Shaping a Minibinder for a Plant RNA Helicase

How does a small helical protein fit a surface where oily side chains lie among charged ones? Burying hydrocarbon is favorable, but taking water from a charge is costly unless a partner replaces it. That is the problem posed by our target, an RNA helicase from seed plants, or possibly one domain of it. All structures and outcomes here are computed, not measured.

The target sequence: MTHPHMWYPKAREKKRNVYLHVGPTNSGKTYNALKSLEASSSGVYCGPLRLLAREVAQRLNKVDVPCNLITGQERDEIEGAKHSSVTVEMADVTTEYQCGIIDEIQMVGCKSRGFSFTRALLGLCSDELHVCGDPAAVPLIQRILEATGDLVTVQYYERLSPLVPLKSPLGSFTNIKAGDCLVTFSRRGIYSLKKRIEMEGKHLCSVVYGSLPPETRTKQATIFNDDTSDLNVLVASDAIGTRR

The starting binder, 76 residues with three helices: SALEEFQRRVIEKMRRIKERIERLIEHEPLTKEELEILFRRARIAKEAVENFPGPEGRRLAQELYQLQMRIYSLIQ

Predicted complex (target, then binder):
């Protein structure tokens, strides 16, 4: 296995601009890649999980960018769609795209399943290739791409601040900034706290970790609720109505 | 300091979450969707501690990364 990059002739004929977006999930690293996908005339999102692929397809369809969903268990195709959201093993390395995304790239290190990520990394035929994930993967990805001749740019993302406790009992949320990670050990419902922060502050909040929503009545809620973790993490966002 | 004590509390909570996930994948018949939820929880736990100063956060983050890979191997 000396020259695997040559197994993908359509990718080798294309001048790919590869962008590595690396940092924590709540840092906006995938946001820029997704905006590029939305703006493109054709594209593909590749991720490790059906859940993530489904979320991306839903996002694009909501903004009137028709997007297929193709996983090992699902094939929701829209006539005329030029975008697809797939689990990485389903990636089509023969179709040409304007924009490609490979998410969770650090999973290329998985012994049993990492080959699908390597195949997408070497083989996707896209003008732009956005590769998102853990900074620890950067040296490996750069080494894999040495042979392909691709132009590789690395963007590092950081949280603006570390995780900090909520420190004001006065309910003053006006000091919250976009990108702040808010942590509480409160037993109150995290969604009530989210609502209060959004009503009192200037930012939307996303729940990154915490109890399941009250509407959840699945078996997962029963299985996971016997662990009484009271840790909740919310991330403030910058724009009104923006979702991540 | 108060910040160091907070960070230790986060690390301890994330370690218990890791241990809970490990017990679930070893002892419960989990669906693919349940395994995907556990994958995301392991990732979030890793991200909560990986930038803390000191070796405890880094060691736990490495263990959570390995847990993510183990869970991903179980998802077909």
């Amino acid at each position: 296995m000396t020259h695997p990059h040559m197994w993908y002739p359509k990718a080798r004929e294309k001048k790919r601009n590869v962008y590595l977006h690396v940092g924590p999930t709540n840092s906006g690293k995938t946001y820029n890649a997704l905006k590029s996908l939305e703006a493109s005339s054709s594209g593909v999102y590749c991720g490790p999980l059906r859940l993530l692929a489904r979320e991306v397809a839903q996002r694009l369809n909501k903004v009137d960018v028709p997007c297929n969903l193709i996983t090992g268990q699902e094939r929701d195709e829209i006539e005329g769609a030029k975008h697809s959201s797939v689990t990485v093993e389903m990636a089509d390395v023969t179709t040409e795209y304007q924009c490609g995304i490979i998410d969770e790239i650090q999973m290329v290190g998985c012994k049993s399943r990492g080959f699908s990520f390597t195949r997408a990394l070497l083989g996707l035929c896209s003008d732009e290739l956005h590769v998102c994930g853990d900074p620890a993967a950067v040296p490996l990805i750069q080494r894999i791409l040495e042979a392909t001749g691709d132009l590789v740019t690395v963007q590092y993302y950081e949280r603006l601040s570390p995780l900090v406790p909520l420190k004001s009992p006065l309910g003053s949320f006006t000091n919250i900034k976009a990108g702040d990670c808010l942590v509480t050990f409160s037993r109150r419902g995290i969604y009530s706290l989210k609502k209060r922060i959004e009503m009192e502050g200037k930012h939307l909040c996303s729940v990154v970790y915490g109890s399941l929503p009250p509407e959840t009545r699945t078996k997962q809620a029963t299985i996971f609720n016997d662990d009484t973790s009271d840790l909740n993490v919310l991330v403030a966002s910058d724009a009104i109505g923006t979702r991540r | 300091s108060a910040l160091e004590e907070f960070q230790r509390r986060v690390i301890e909570k994330m370690r218990r979450i890791k241990e809970r996930i490990e017990r679930l994948i070893e002892h419960e018949p989990l669906t693919k969707e349940e395994l995907e939820i556990l994958f995301r929880r392991a990732r979030i736990a890793k991200e909560a501690v990986e930038n803390f100063p000191g070796p405890e956060g880094r060691r736990l983050a490495q263990e959570l990364y390995q847990l993510q890979m183990r869970i991903y191997s179980l998802i077909q």

We compare each design with the parent sequence, the best so far. Mutated residues belong to the binder, and their contact partners to the target.

If p.Ile44Phe is the only difference from the parent sequence, does predicted binding remain the same? Yes, about the same. On helix 2, both side chains touch target Val208 and Tyr209. The ring also reaches Val233, to no evident benefit, so Ile44 stays.

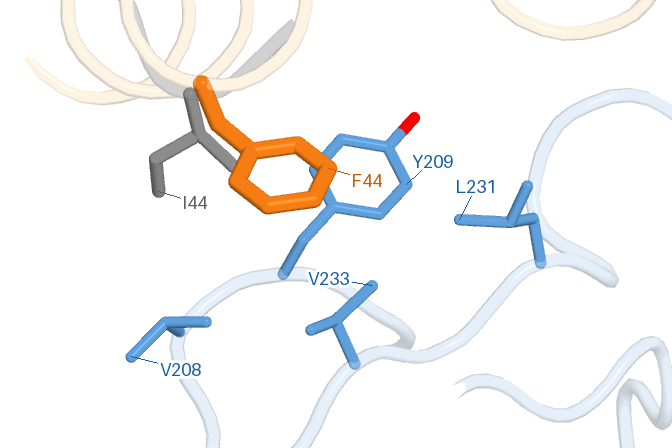
Here p.Ile44Phe is shown with the old side chain gray, the new one orange, and target Val208, Tyr209 and Val233 blue. In every panel, a dashed line is a polar contact in that particular model; some don't hold up in repeat predictions, and the text doesn't count them.

Is binding lost with p.Tyr72Arg? Yes, predicted binding declines sharply. Tyr72, on helix 3, nestles among target Pro48, Met107, Cys110, Arg113 and Phe117. The arginine design cannot be placed reliably, but a positive charge plausibly suits neither that largely nonpolar pocket nor Arg113.

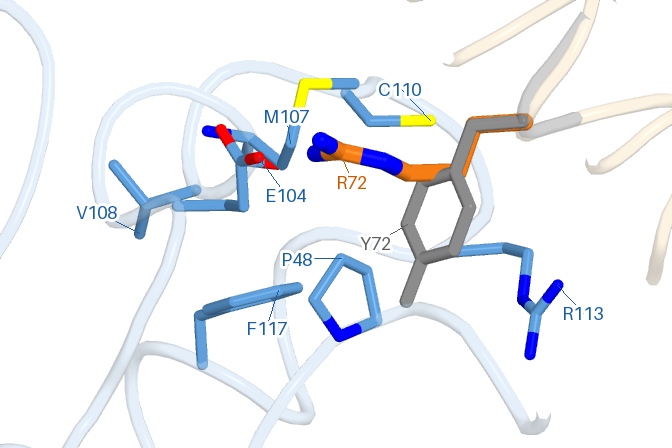
The p.Tyr72Arg design is overlaid on the parent pose, near target Met107, Arg113 and Phe117.

Should p.Glu36Val be considered a gain-of-binding variant? No, it loses predicted binding. Glu36, on helix 2, forms a salt bridge with target Arg50 and hydrogen bonds to the backbone of Arg50 and Leu51. Valine's side chain can do neither, a likely explanation, though its placement is uncertain.

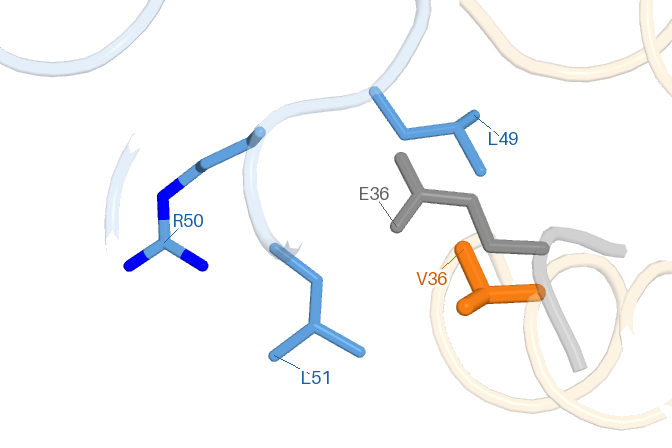
The p.Glu36Val site is shown with target Leu49, Arg50 and Leu51.

With p.Phe39Trp alone, does binding remain the same? No, it is predicted to increase greatly. Phe39, on helix 2, rests against target Leu49 and Met107. Tryptophan keeps both and extends to Pro48 and Glu104, suggesting that its larger ring system fills the space better. This becomes the parent sequence.

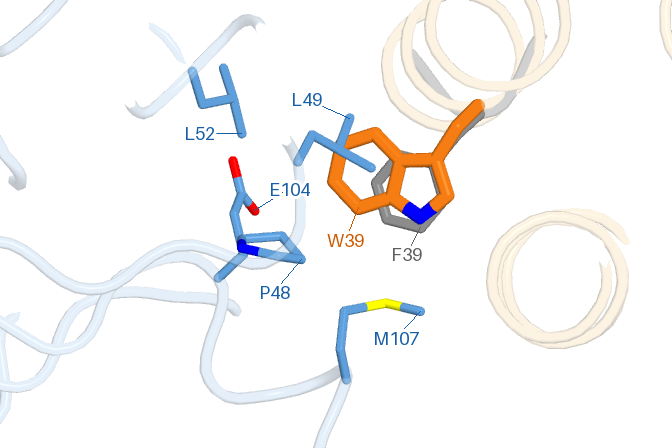
Target Pro48, Leu49, Glu104 and Met107 surround p.Phe39Trp.

Is binding lost with p.Glu34Asp/p.Ile75Phe? Yes, predicted binding falls steeply. On helix 2, the shorter Asp34 gives up a salt bridge to target Lys219 and only grazes Phe224. On helix 3, Phe75 meets target Leu49 and Arg113 more fully than isoleucine does. The lost bridge may matter, but we cannot separate the mutations.

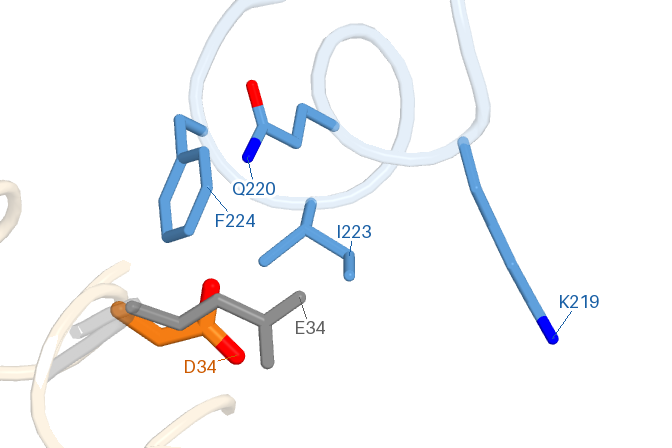
The p.Glu34Asp mutation appears with target Lys219 and Phe224.

Does p.Glu47Leu count as a gain-of-binding variant? No, it loses much predicted binding. Glu47, on helix 2, touches target Pro24 and hydrogen bonds to the side chain and backbone of Thr25. Leucine contacts Thr25 and Cys181 without those bonds, perhaps covering polar groups it cannot satisfy.

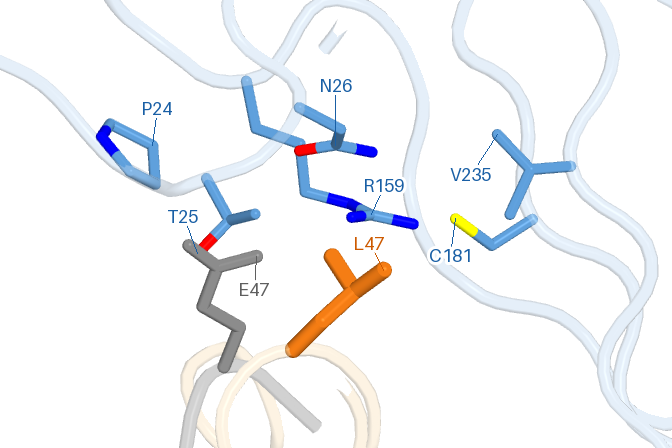
Target Pro24, Thr25 and Cys181 frame p.Glu47Leu.

If p.Ile17Met/p.Tyr72Glu is the only change, does binding hold steady? No, the computed decrease is large. Ile17, on helix 1, normally touches target Tyr209, while Tyr72 fills its pocket. No dependable pose emerges. Charge in the pocket is a reasonable suspect, although methionine may contribute.

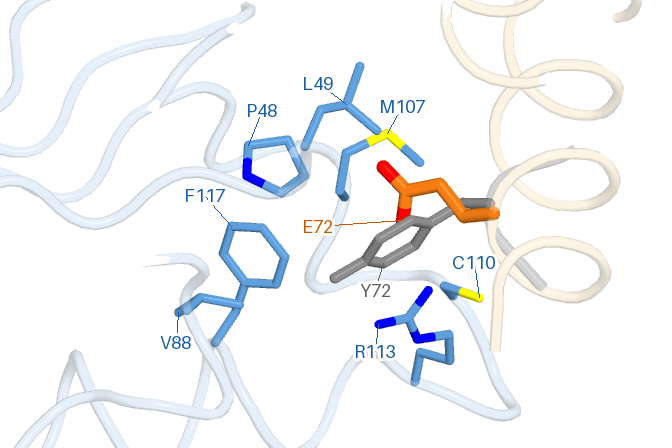
Overlaid on the parent pose, p.Tyr72Glu appears among target Pro48, Met107 and Phe117.

Is binding lost with p.Glu47Ala/p.Tyr72Glu? Yes, predicted binding drops heavily. Alanine removes the carboxylate that bonds to target Thr25, and glutamate again replaces the pocket's aromatic ring. Either could hurt, and the modelled arrangement is too uncertain to tell us more.

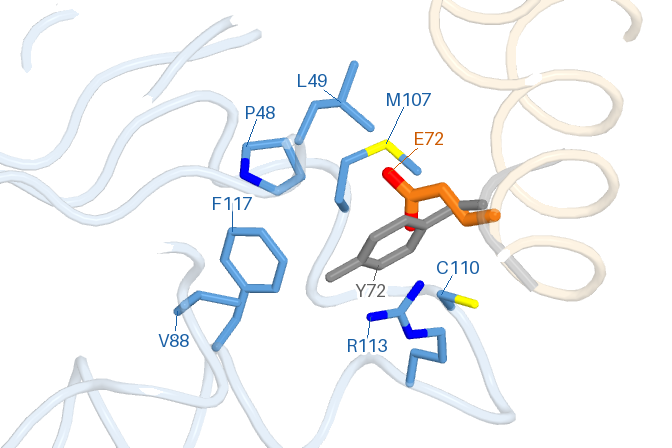
This design's p.Tyr72Glu is superimposed on the parent pose beside target Cys110, Arg113 and Phe117.

Should we call p.Arg40Ile a gain-of-binding variant? Yes, it gains predicted binding. Arg40, on helix 2, touches target Leu51 and pairs with Glu55. Isoleucine surrenders that salt bridge and settles among Leu49, Leu51 and Leu212, a cluster that apparently prefers hydrocarbon. We carry Ile40 forward with Trp39.

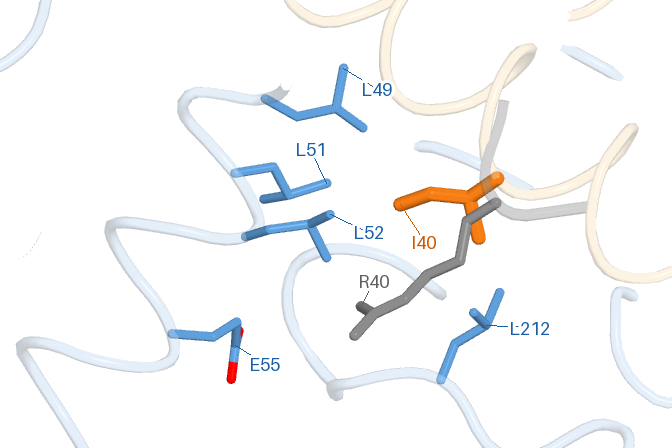
The p.Arg40Ile site is shown with target Leu49, Leu51, Glu55 and Leu212.

With p.Tyr72Met as the sole difference, does binding stay the same? No, it is predicted to decrease greatly. Methionine retains most pocket contacts but loses target Phe117 and the hydrogen bond from the binder's backbone to Arg113. Being nonpolar seems insufficient without the ring's shape and reach.

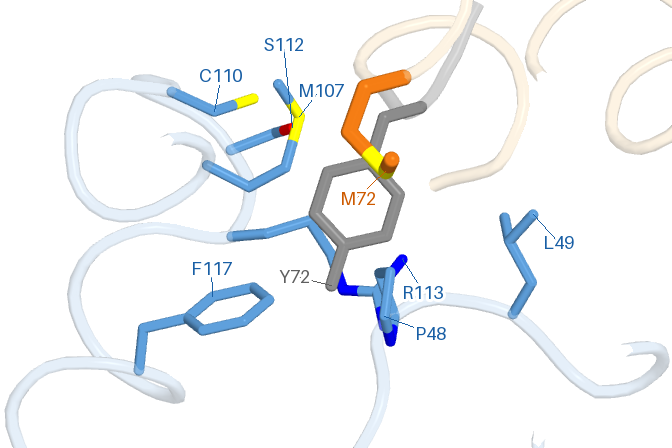
Target Met107, Arg113 and Phe117 surround p.Tyr72Met.

Is binding lost with p.Phe6Gly? No, predicted binding is roughly preserved. Phe6, on helix 1, lies against target Pro165, Val183 and Phe185, whereas glycine makes no lasting contact. The contacts do not explain this tolerance. With nothing gained, the parent sequence keeps Phe6.

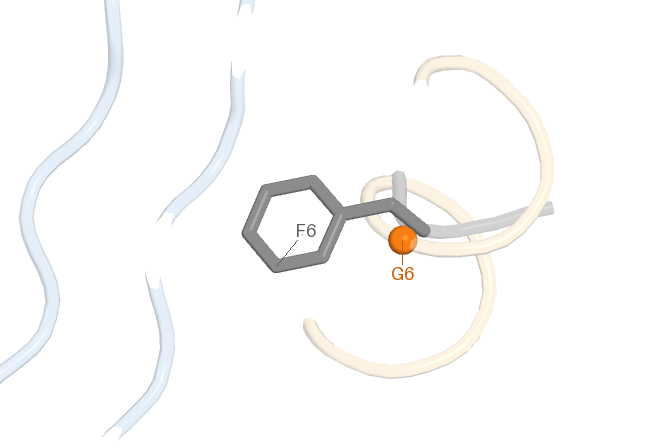
For p.Phe6Gly, the old binder is overlaid on the new pose, with no target residue near enough to draw.

Is p.Glu34Tyr a gain-of-binding variant? No, its predicted effect is neutral. In this parent sequence, Glu34 touches target Ile223. Tyrosine instead meets Gln220, Ala221 and Phe224 and hydrogen bonds to the Gln220 backbone. Binder Glu33 meanwhile loses its salt bridge to target Lys219, possibly cancelling any benefit. Glu34 stays.

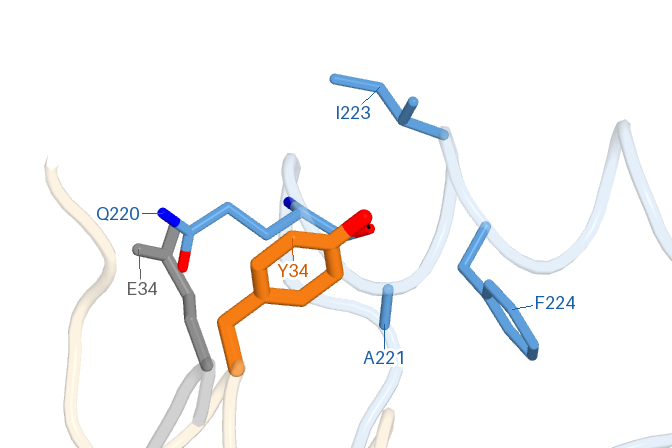
The p.Glu34Tyr mutation appears with target Gln220, Ala221 and Phe224.

If we make only p.Lys32Glu, does binding remain the same? Yes, the prediction hardly moves. On helix 2, lysine's contact with target Gln73 becomes a hydrogen bond from glutamate. This position seems to accept either charge, and we retain Lys32.

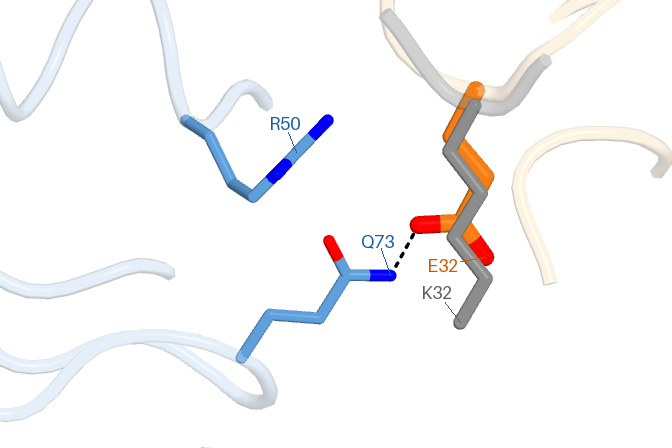
Target Arg50 and Gln73 accompany p.Lys32Glu.

Is binding lost with p.Glu47Trp/p.Met69Trp? Yes, predicted binding declines. Trp47 bonds to the backbone of target Thr25 and spreads to Asn26, Arg159, Leu163 and Val233. Trp69, on helix 3, keeps methionine's contacts with Met107, Gly109 and Cys110 and bonds to the Gln106 backbone. Yet binder Ile40 loses target Leu51, so the added bulk may disturb the fit elsewhere.

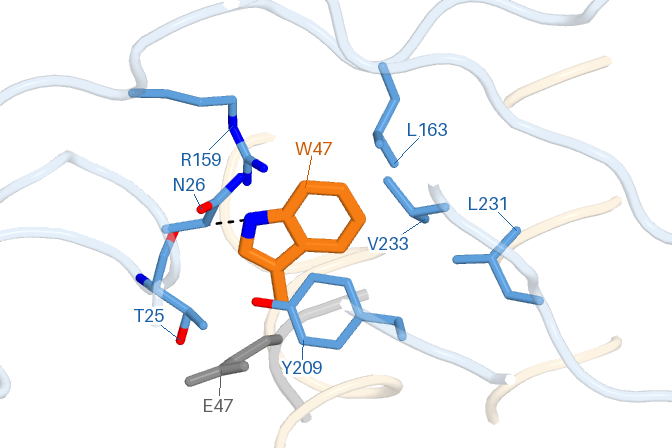
The p.Glu47Trp site is shown with target Thr25, Arg159 and Leu163.

Should p.Glu47Gly/p.Tyr65Leu be considered a gain-of-binding variant? Yes, it gains predicted binding. Glycine gives up the bond to target Thr25, removes a negative charge near Asp134, and bonds through its backbone to Arg159. On helix 3, Leu65 loses tyrosine's bond to the Gln106 backbone and merely brushes the target. Easing repulsion without the bulk of leucine or tryptophan at position 47 may help, but neither mutation is tested alone. Both enter the parent sequence.

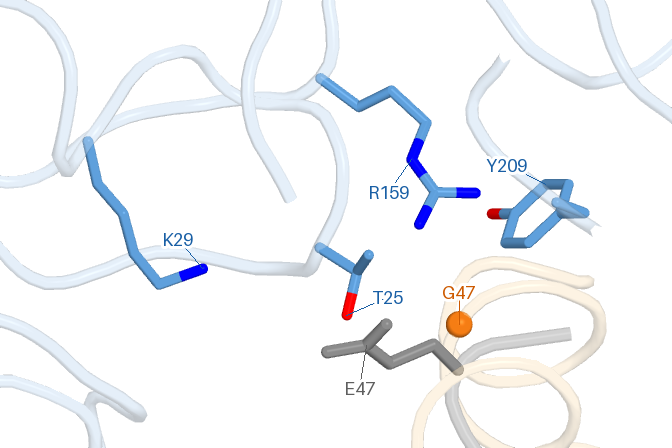
Target Thr25 and Arg159 appear beside p.Glu47Gly.

With p.Glu36Tyr/p.Phe52Ile as the only change, is binding unaltered? No, the predicted decrease is large. Tyr36 still touches target Leu49 and Arg50 but lacks glutamate's salt bridge and bonds to the target backbone. In a binder loop, Ile52 loses phenylalanine's contact with Leu163. Both losses may contribute.

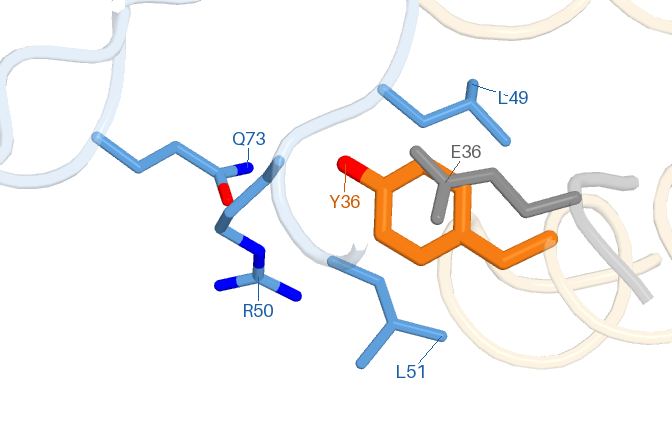
The p.Glu36Tyr mutation appears with target Leu49, Arg50 and Leu51.

Is binding lost with p.Tyr72Asp? Yes, predicted binding declines sharply. Aspartate gains a salt bridge to target Arg113 and a hydrogen bond to Ser112, but no longer reaches Pro48 or Phe117. Polar links apparently cannot compensate for an underfilled pocket.

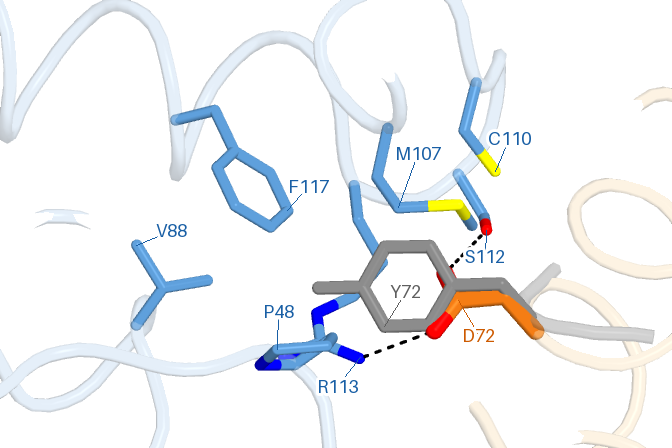
Target Pro48, Ser112, Arg113 and Phe117 frame p.Tyr72Asp.

Does p.Glu36Leu/p.Arg41Trp qualify as a gain-of-binding variant? No, it loses much predicted binding. Leu36 retains only a contact with target Leu51. On the same helix, Trp41 trades arginine's salt bridge with Asp230 for contact with Tyr209 and a hydrogen bond to Gln220. The result fits the other Glu36 replacements, though Trp41 may share responsibility.

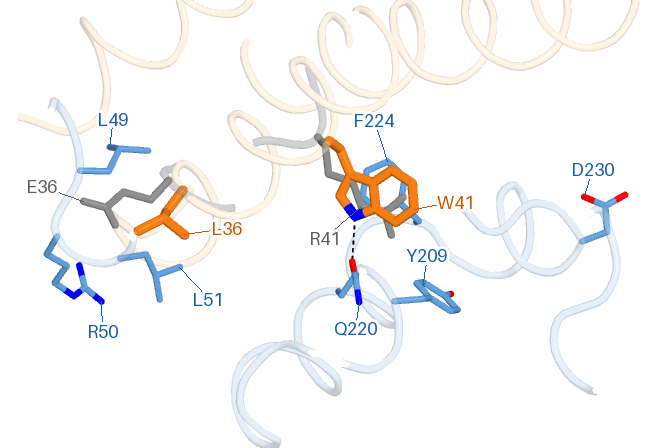
The p.Glu36Leu/p.Arg41Trp pair is shown with target Arg50, Leu51, Tyr209, Gln220 and Asp230.

The best design overall carries p.Phe39Trp/p.Arg40Ile/p.Glu47Gly/p.Tyr65Leu and is predicted to bind far better than the start, with a confidently modelled interface.

Its sequence: SALEEFQRRVIEKMRRIKERIERLIEHEPLTKEELEILWIRARIAKGAVENFPGPEGRRLAQELLQLQMRIYSLIQ

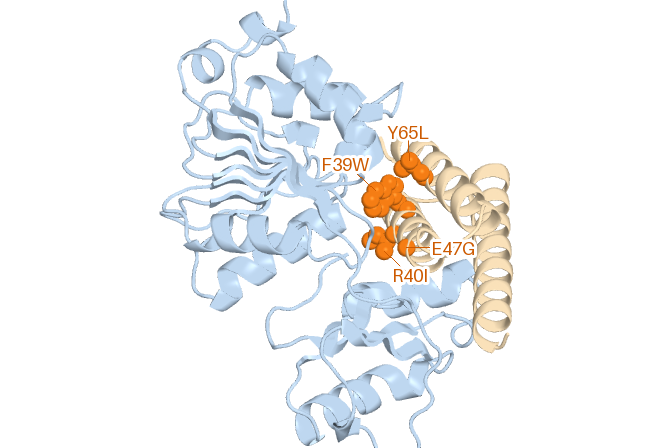
The whole final complex shows the target in pale blue, the binder in pale orange, and side chains that differ from the start as orange spheres.

So what does this target want? The predictions favor an interface carried by binder helices 2 and 3: tryptophan at 39 against target Pro48, Leu49 and Met107, isoleucine at 40 among the target's leucines, and tyrosine at 72 reaching Phe117. They also favor glutamate at 36, where it engages both the charge of target Arg50 and the neighboring backbone. Glycine at 47 and leucine at 65 are supported only as a pair.

Binder positions 6, 32, 34 and 44 tolerate the single mutations tried without benefiting. The predictions argue against replacing Tyr72, even with a nonpolar chain, against removing the carboxylate at 36, and probably against nonpolar bulk at 47. Extra contacts seem to help only when shape and chemistry suit the patch and the rest of the fit survives.